# Side-chain changes in a minibinder against a Lachnospiraceae protein

The target was a phospholipase C/D domain-containing protein from Lachnospiraceae.

Target sequence: MATWMVHLRIADGIMKEIPKLERQEFIMGNIAPDSGVPNEDWSVFTPNTNVSHFKTDGEITVPLFRDKYMNKELWAGYSEKEKSFFLGYYVHLLTDVLWKENIVDPSIQRFSELFEKDKDAIWKLKEDWYDLDHLFLKKNPCFRTFLEYENAVGFTNTFMEEFAEDALDNRRAYVSDFYREKHENLEREYPYLNEQEMGLFVGNTIELLTQRLIEEKWLAG

Starting binder sequence: MVEKLEKEAVEKYLPLLSNEKARKALIVIFKKAKEGKLSEEGARNGLYNLLRMQAEEDARKGLPDVKEILKAVDRIREEAKKEQ

Here is the predicted structure of the unmutated complex.
């Protein structure tokens, strides 16, 4: 799955190309799939990742989300805010599919020797992915979309039955605190994914998904 | 057998849980298990989930303890196989 900052960077680029989107709802919808809340003993998450990412046999099945929340009957009745929220969610799911196809699967192939001899190989890749998020924010401390995400305090889920009413705001607070913690040693070597490669993925994904939203006519009218 | 798992959790796994909500969840797991509201398998699964979530949080923060936490995750998985 792509990182939260990657999702926000892609959402930012799409909103620049499609300025009619309701920014708060698009941003909050964009992170919403990662907003599962555990119970007291962490035995149950509401929703779990299979539910929130609409997985079938471990694979994100975007048509299930589209059929449930973006069908013609519902779409015709949505406000612009509701449309923007569900488009944000849609973009998140599509980004995670592209992240697997263009980053994760190629990395497993490229670093196959590491994966064969180290059962924790994926965590070494994740160290680069997560540090690139912190590096981006260090270089872009006024990143508008992240600031707007942080400032959506009290955003209530009135959109989806899968999430508790406060689940999205709880995730917002956690992600805000997480990226505001001090982080060091960011000027290191990045052997498994570097800044240029991440930038290319983000740029290509913005272009591809912007074109897809236009071609599928979600923004007509 | 729950008492043995609880002792192991407090001695070996609680120190790995820097997140205060995760530490509280460990306490709740064994309270429920003692009350018969959670099986030993359920308690082991809860421990597994807590440690995985702590590893992910610490990895996202770039902390060096991730490998130690993953070793604990492996121990819990291996113990679960032996209990079958």
């Amino acid at each position: 799955m792509a990182t939260w900052m990657v999702h926000l960077r892609i959402a930012d680029g799409i909103m620049k190309e499609i300025p009619k989107l309701e920014r708060q709802e698009f941003i909050m919808g964009n992170i919403a799939p990662d907003s599962g809340v555990p119970n007291e003993d962490w035995s149950v998450f509401t929703p779990n990742t299979n539910v929130s990412h609409f997985k079938t046999d471990g694979e994100i099945t975007v048509p299930l989300f589209r059929d449930k929340y973006m069908n013609k009957e519902l779409w015709a009745g949505y406000s612009e805010k509701e449309k923007s929220f569900f488009l944000g969610y849609y973009v998140h799911l599509l980004t995670d599919v592209l992240w697997k196809e263009n980053i994760v699967d190629p990395s497993i192939q490229r670093f196959s020797e590491l994966f064969e001899k180290d059962k924790d190989a994926i965590w070494k890749l994740k160290e680069d992915w997560y540090d690139l998020d912190h590096l981006f924010l260090k270089k872009n401390p006024c990143f508008r979309t992240f600031l707007e995400y942080e400032n959506a305090v009290g955003f209530t889920n009135t959109f989806m039955e899968e999430f508790a009413e406060d689940a999205l705001d709880n995730r917002r607070a956690y992600v805000s605190d997480f990226y505001r913690e001090k982080h060091e040693n960011l000027e290191r070597e990045y052997p498994y994914l570097n800044e240029q490669e991440m930038g290319l993925f983000v740029g290509n994904t913005i272009e591809l998904l912007t074109q897809r939203l236009i071609e599928e006519k979600w923004l007509a009218g | 057998m729950v008492e043995k798992l609880e002792k192991e959790a407090v001695e070996k796994y609680l120190p790995l849980l820097s997140n205060e909500k995760a530490r509280k969840a460990l306490i709740v797991i064994f309270k429920k298990a003692k009350e018969g509201k959670l099986s030993e398998e359920g308690a082991r699964n809860g421990l597994y989930n807590l440690l995985r979530m702590q590893a992910e949080e610490d990895a996202r923060k770039g902390l060096p303890d991730v490998k130690e936490i993953l070793k604990a995750v492996d121990r819990i998985r291996e113990e679960a196989k032996k209990e079958q």

All structures and binding outcomes described here were predicted by computation, not measured.

## 1. L38->I

The change L38->I, in a binder loop, made the modelled interface deteriorate relative to the starting design, which remained the parent. L38 had only grazed target D41, yet the mutant could not be placed on the target with confidence. So faint a contact did not explain the result.

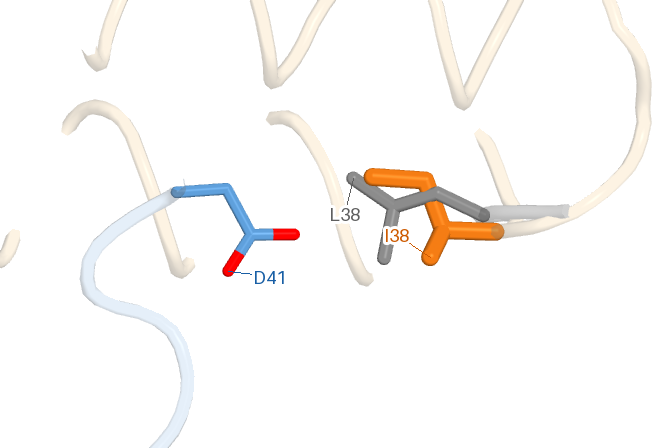
L38->I laid onto the parent's pose, with the old side chain in gray, the new one in orange and target D41 in blue. The close-ups each come from a single predicted structure, whose polar contacts are dashed; the text counts only contacts that most of the models share.

## 2. D74->F

With D74->F in helix 4, the modelled interface deteriorated. The binder's aspartate had formed a salt bridge with target K119 while lying near the like charge of target D120. Phenylalanine removed attraction and repulsion together, and no reliable binding arrangement emerged. The salt bridge may have outweighed the repulsion, or an aromatic ring may have been ill suited to this charged patch.

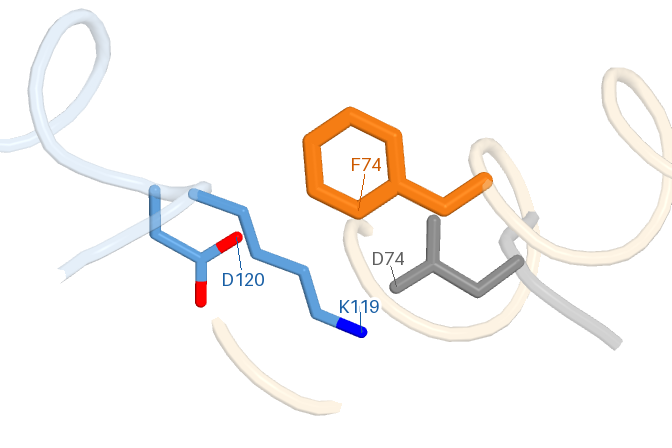
D74->F beside target K119 and D120.

## 3. K32->A

The modelled interface deteriorated when K32->A was made in helix 2. The lysine had rested against target D41 and paired with its negative charge. Alanine offered neither the reach nor the charge to do the same, which probably contributed to the uncertain placement of this mutant.

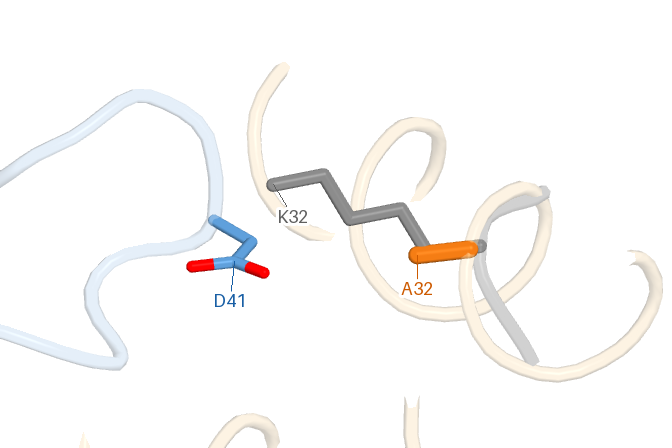
K32->A laid onto the parent's pose, near target D41.

## 4. A59->M

A59->M, in helix 3, caused the modelled interface to deteriorate. The alanine's methyl group had sat against the aromatic rings of target W123 and Y130, whereas the mutant gave no dependable complex. Methionine is generally a good partner for such rings, so its length and flexibility were likelier causes than its nonpolar character.

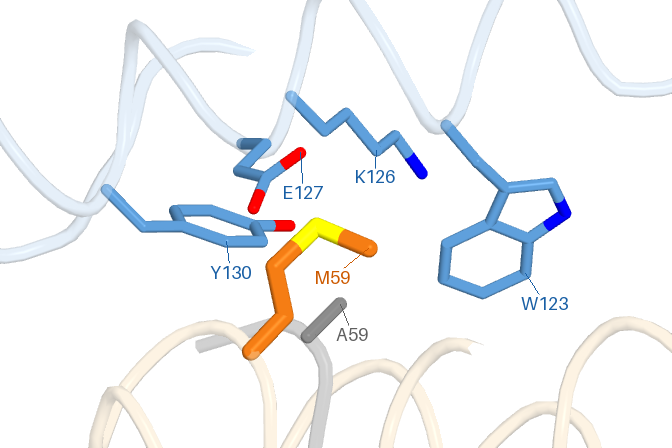
A59->M among target W123, K126, E127 and Y130.

## 5. L70->F

After L70->F in helix 4, the modelled interface deteriorated, leaving the starting design as the parent. Leucine had lain against target D120 and W123; with phenylalanine, the binder's position was in doubt. Both side chains are hydrophobic, but a broad, rigid ring may not have fitted the space that the leucine occupied.

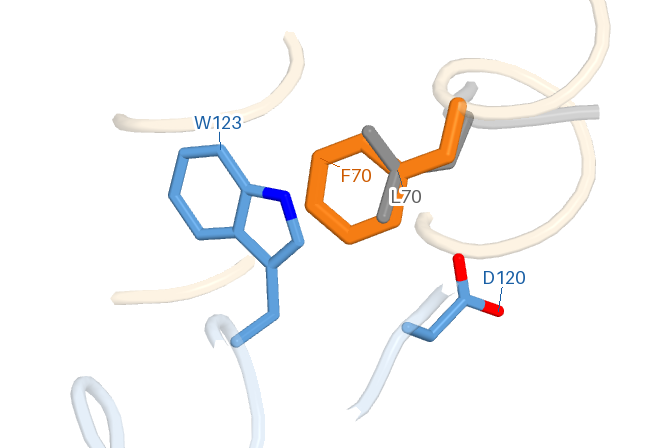
L70->F next to target D120 and W123.

## 6. N45->R

With N45->R in helix 3, the modelled interface improved, and this mutant became the parent. Asparagine had made no lasting contact with the target. The longer arginine donated a hydrogen bond to the backbone of target S43, in a loop.

The surrounding contacts shifted too. Binder N49 now leaned on target W42 and hydrogen-bonded to its backbone, and binder L38 settled against target D41. Meanwhile binder A22, A25 and M53 lost contact with target W42, D41 and F45, respectively. Loops often leave backbone groups free for a partner, and the gain may have come from this broader reseating as much as from the arginine's own bond.

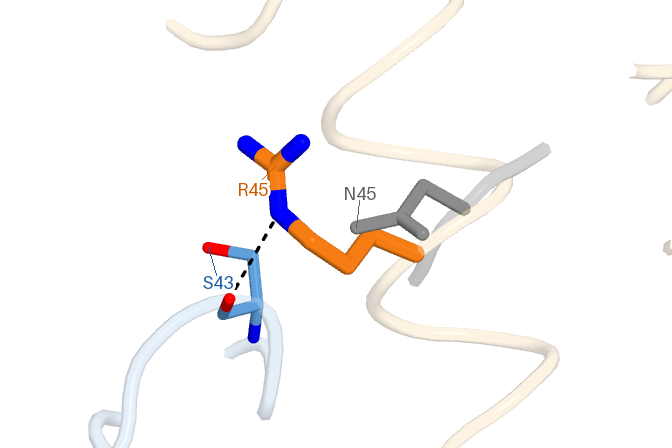
N45->R beside target S43.

## 7. I29->T

I29->T, in helix 2, made the modelled interface deteriorate sharply relative to the new parent. Isoleucine had pressed against target D41, and the mutant had no trustworthy placement. Threonine is similarly branched but smaller and more polar, which suggested that nonpolar bulk mattered here even though the neighboring target residue was an acid.

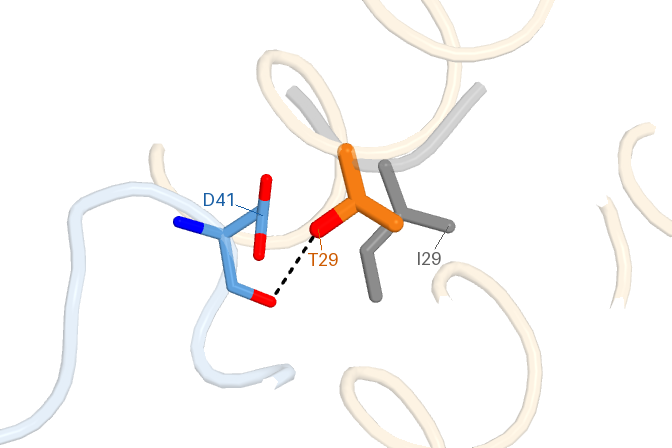
I29->T next to target D41.

## 8. K61->E

A large deterioration of the modelled interface followed K61->E in helix 3. Lysine had lain along target E181 in a salt bridge and made a backbone hydrogen bond to target H183. The mutant's contacts could not be assigned with confidence. Since a backbone bond needs no particular side chain, the likelier cause was a negative charge facing that of E181.

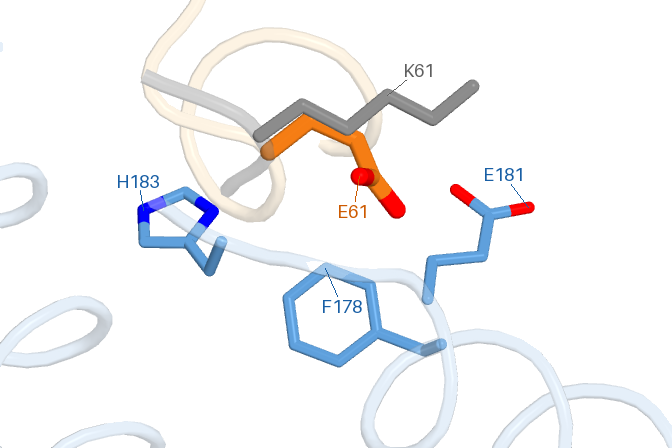
K61->E with target F178, E181 and H183.

## 9. L70->T

The modelled interface deteriorated greatly with L70->T in helix 4. The parent's leucine still touched target D120 and W123, but the mutant found no convincing arrangement. A short, polar threonine would be expected to cover less of the tryptophan. Taken with the phenylalanine mutant, this pointed to a site that needed a nonpolar side chain of about leucine's size and shape.

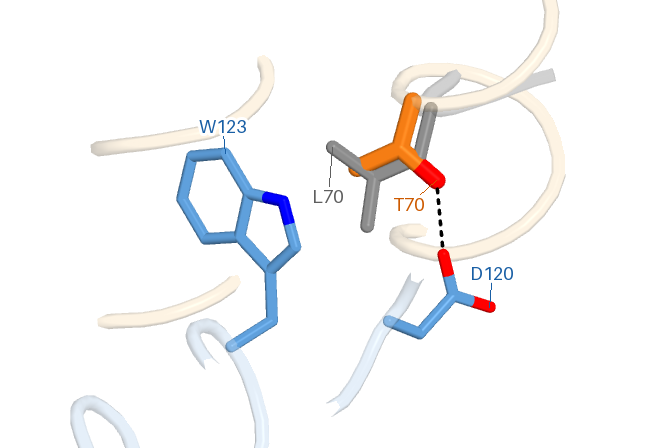
L70->T beside target D120 and W123.

## 10. V28->W

When V28->W was introduced into helix 2, the modelled interface deteriorated severely. The compact valine had fitted against target E40 and D41; with tryptophan, the prediction did not settle on a reliable complex. The much larger indole ring may have crowded this acidic loop and disturbed the binder's other contacts with it.

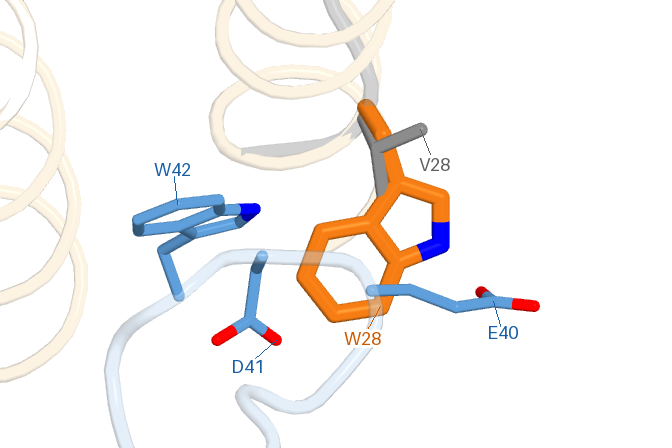
V28->W laid onto the parent's pose, near target E40, D41 and W42.

## 11. E57->R

E57->R in helix 3 brought a steep deterioration of the modelled interface. Glutamate had hydrogen-bonded to target Y174, and the mutant's binding geometry was left uncertain. A carboxylate readily accepts a hydrogen bond from a tyrosine hydroxyl, whereas the arginine side chain is a donor. Loss of the acceptor was a plausible cause, although the added length and reversed charge could also have contributed.

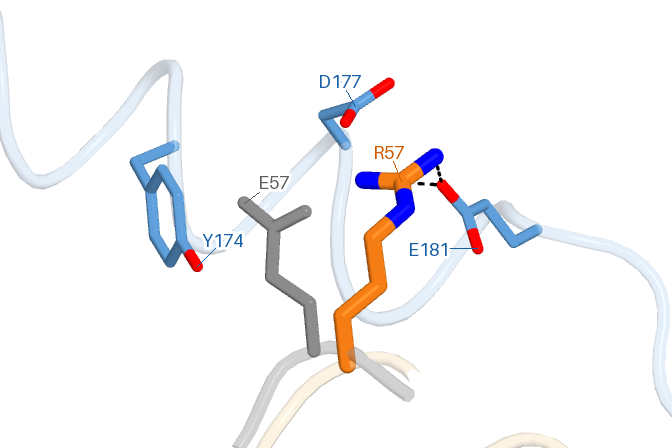
E57->R with target Y174, D177 and E181.

## 12. E56->D

The modelled interface deteriorated with E56->D in helix 3. Glutamate had rested on target W123, hydrogen-bonded to target Y130 and formed a salt bridge with target K126. Aspartate preserved the contacts with W123 and Y130 but lost the salt bridge. Its charge was the same, so a side chain shorter by one methylene group apparently could not reach the lysine.

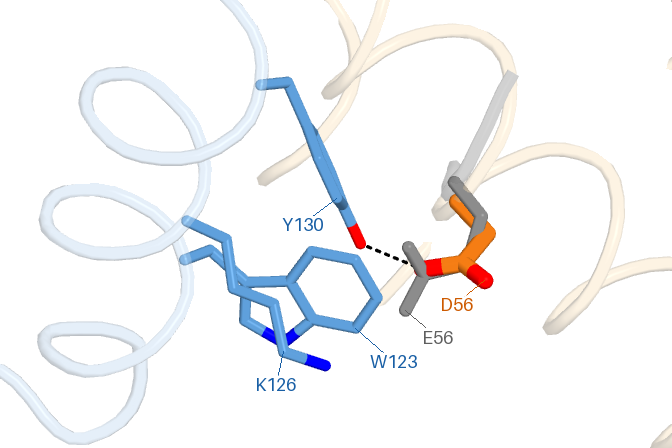
E56->D among target W123, K126 and Y130.

## 13. A59->V

A59->V in helix 3 improved the modelled interface and was carried forward with N45->R. Valine retained alanine's contacts with target W123 and Y130 and also met K126 and E127 on the same target helix. Its short, branched side chain seemed to fill space that alanine had left empty. The contrast with methionine suggested a shallow recess, with room for a little more width but not for a long chain.

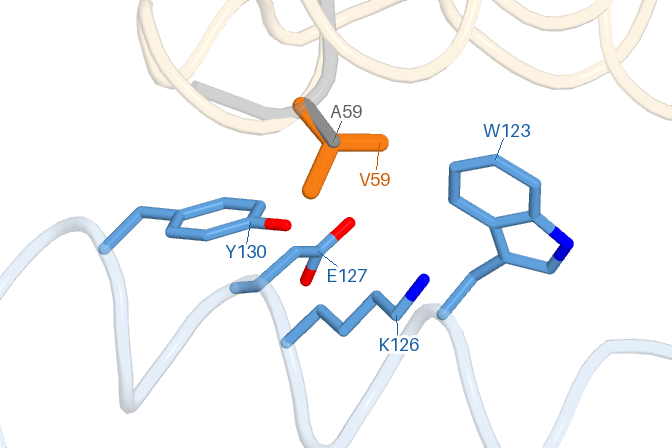
A59->V among target W123, K126, E127 and Y130.

## 14. G46->A

With G46->A in helix 3, the modelled interface deteriorated sharply. Glycine had just brushed target D41, W42 and S43, and the mutant could not be positioned reliably. Alanine usually stabilizes a helix more than glycine does, so the likelier difficulty was steric: the target loop may have passed too close to admit even a methyl group.

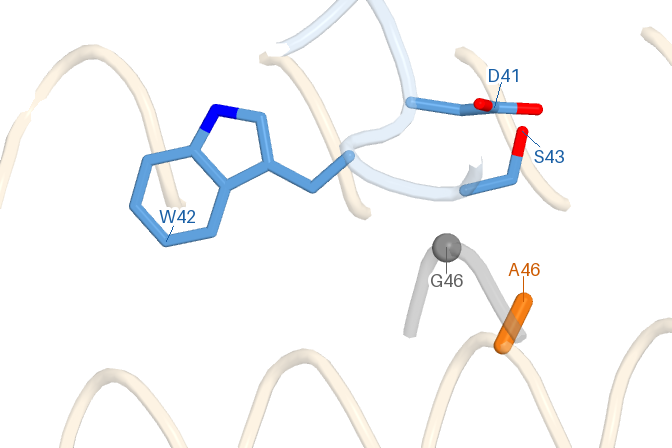
G46->A beside target D41, W42 and S43.

## 15. M53->F

The modelled interface improved greatly with M53->F in helix 3, and this mutant, which retained R45 and V59, became the parent. Methionine had touched target W42, while phenylalanine touched both W42 and Y174. Its flat ring thus spanned aromatic residues from a target loop and a target helix, which plausibly steadied the binder across the two.

Elsewhere, binder E56 gained packing against target Y130, and binder P64, in a loop, met target E127. Binder R45 lost its hydrogen bond to the backbone of target S43, so that bond was evidently dispensable in the new arrangement.

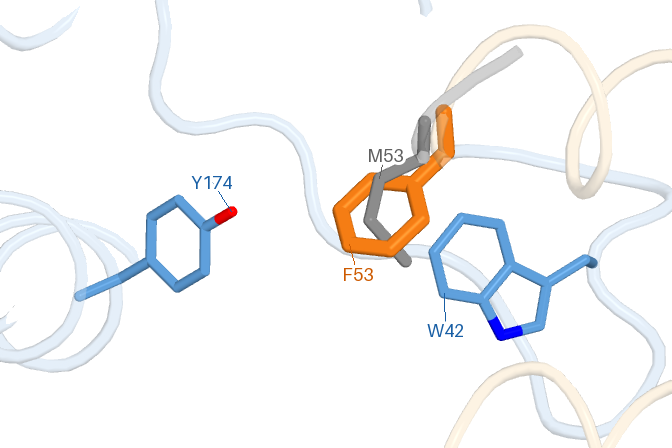
M53->F with target W42 and Y174.

## 16. E57->A

E57->A, in helix 3, made the modelled interface deteriorate severely. The glutamate's hydrogen bond to target Y174 disappeared, and alanine only skimmed target Y174 and F178. Binder K61 gained packing against target E181, while binder P64 parted from target E127. Because a small neutral residue and a long positive one had both fared poorly here, the missing hydrogen-bond acceptor was the simplest shared explanation.

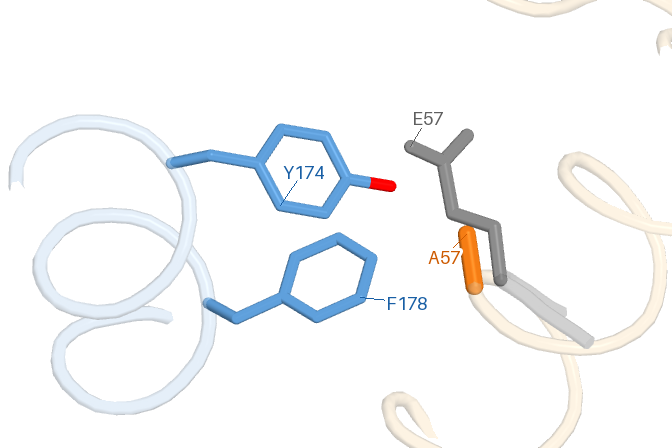
E57->A near target Y174 and F178.

## 17. E56->M

Following E56->M in helix 3, the modelled interface deteriorated greatly. Methionine lay against target W123, K126 and Y130, the same residues that glutamate had engaged, but it formed neither the salt bridge with K126 nor the hydrogen bond to Y130. Binder P64 also lost touch with target E127. Together with the aspartate mutant, this implied that the position needed a carboxylate at the proper distance, and that packing alone was no substitute.

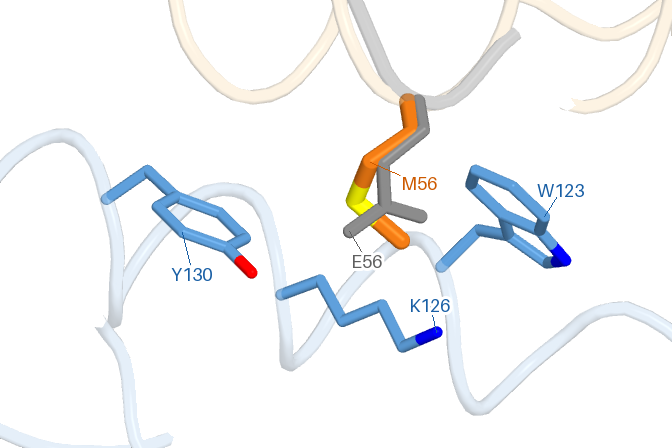
E56->M among target W123, K126 and Y130.

## 18. R60->E

R60->E in helix 3 led to a large deterioration of the modelled interface, and the parent was kept. Arginine had nestled against target W4, Y130 and F178 and made a backbone hydrogen bond to target H134. No credible placement was obtained with glutamate. Aromatic faces tend to favor arginine's flat, positive guanidinium group, and a shorter, negative side chain probably suited this cluster poorly.

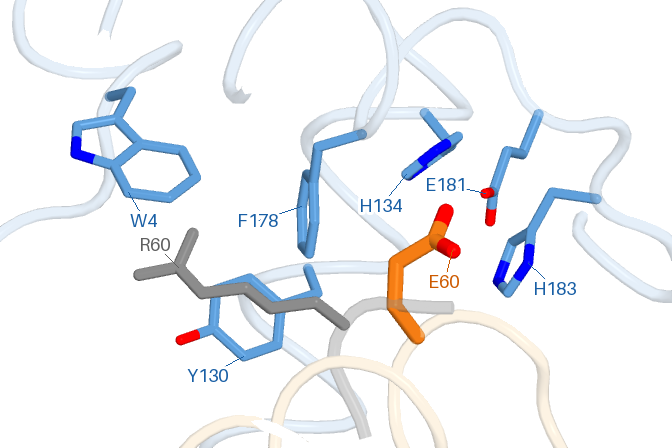
R60->E with target W4, Y130, H134, F178, E181 and H183.

## The final design and what the predictions favored

The best design overall was mutant 15, which combined N45->R, A59->V and M53->F. Its modelled interface was greatly improved over that of the starting design and was predicted with confidence.

Final binder sequence: MVEKLEKEAVEKYLPLLSNEKARKALIVIFKKAKEGKLSEEGARRGLYNLLRFQAEEDVRKGLPDVKEILKAVDRIREEAKKEQ

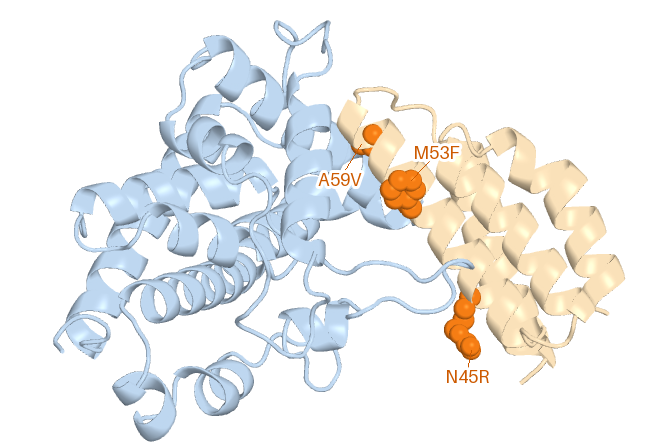
The whole final complex, with the target in pale blue, the binder in pale orange and the side chains that differ from the start as orange spheres.

The predictions favored a binder whose helix 3 carried most of the interface and matched the target's aromatic residues. They preferred an aromatic ring at binder position 53, spanning target W42 and Y174, and a small branched side chain at 59, against target W123 and Y130. The charged residues of this helix were best retained: E56 for target K126 and Y130, E57 for target Y174, R60 for the aromatic cluster of target W4, Y130 and F178, and K61 for target E181.

Along the target loop from E40 to S43, the predictions favored nonpolar, branched side chains at binder positions 28 and 29, lysine at 32, leucine at 38, arginine at 45 and glycine at 46. On helix 4, they favored leucine at 70 against target W123 and aspartate at 74 opposite target K119.

By the same predictions, the changes to avoid were reversing the charge at binder position 57, 60 or 61, removing it at 32, 56, 57 or 74, shortening the acid at 56, and putting a small polar residue at 29 or 70. Added bulk helped only where there appeared to be room for it: tryptophan at 28, methionine at 59, phenylalanine at 70 and even alanine at 46 were all disfavored.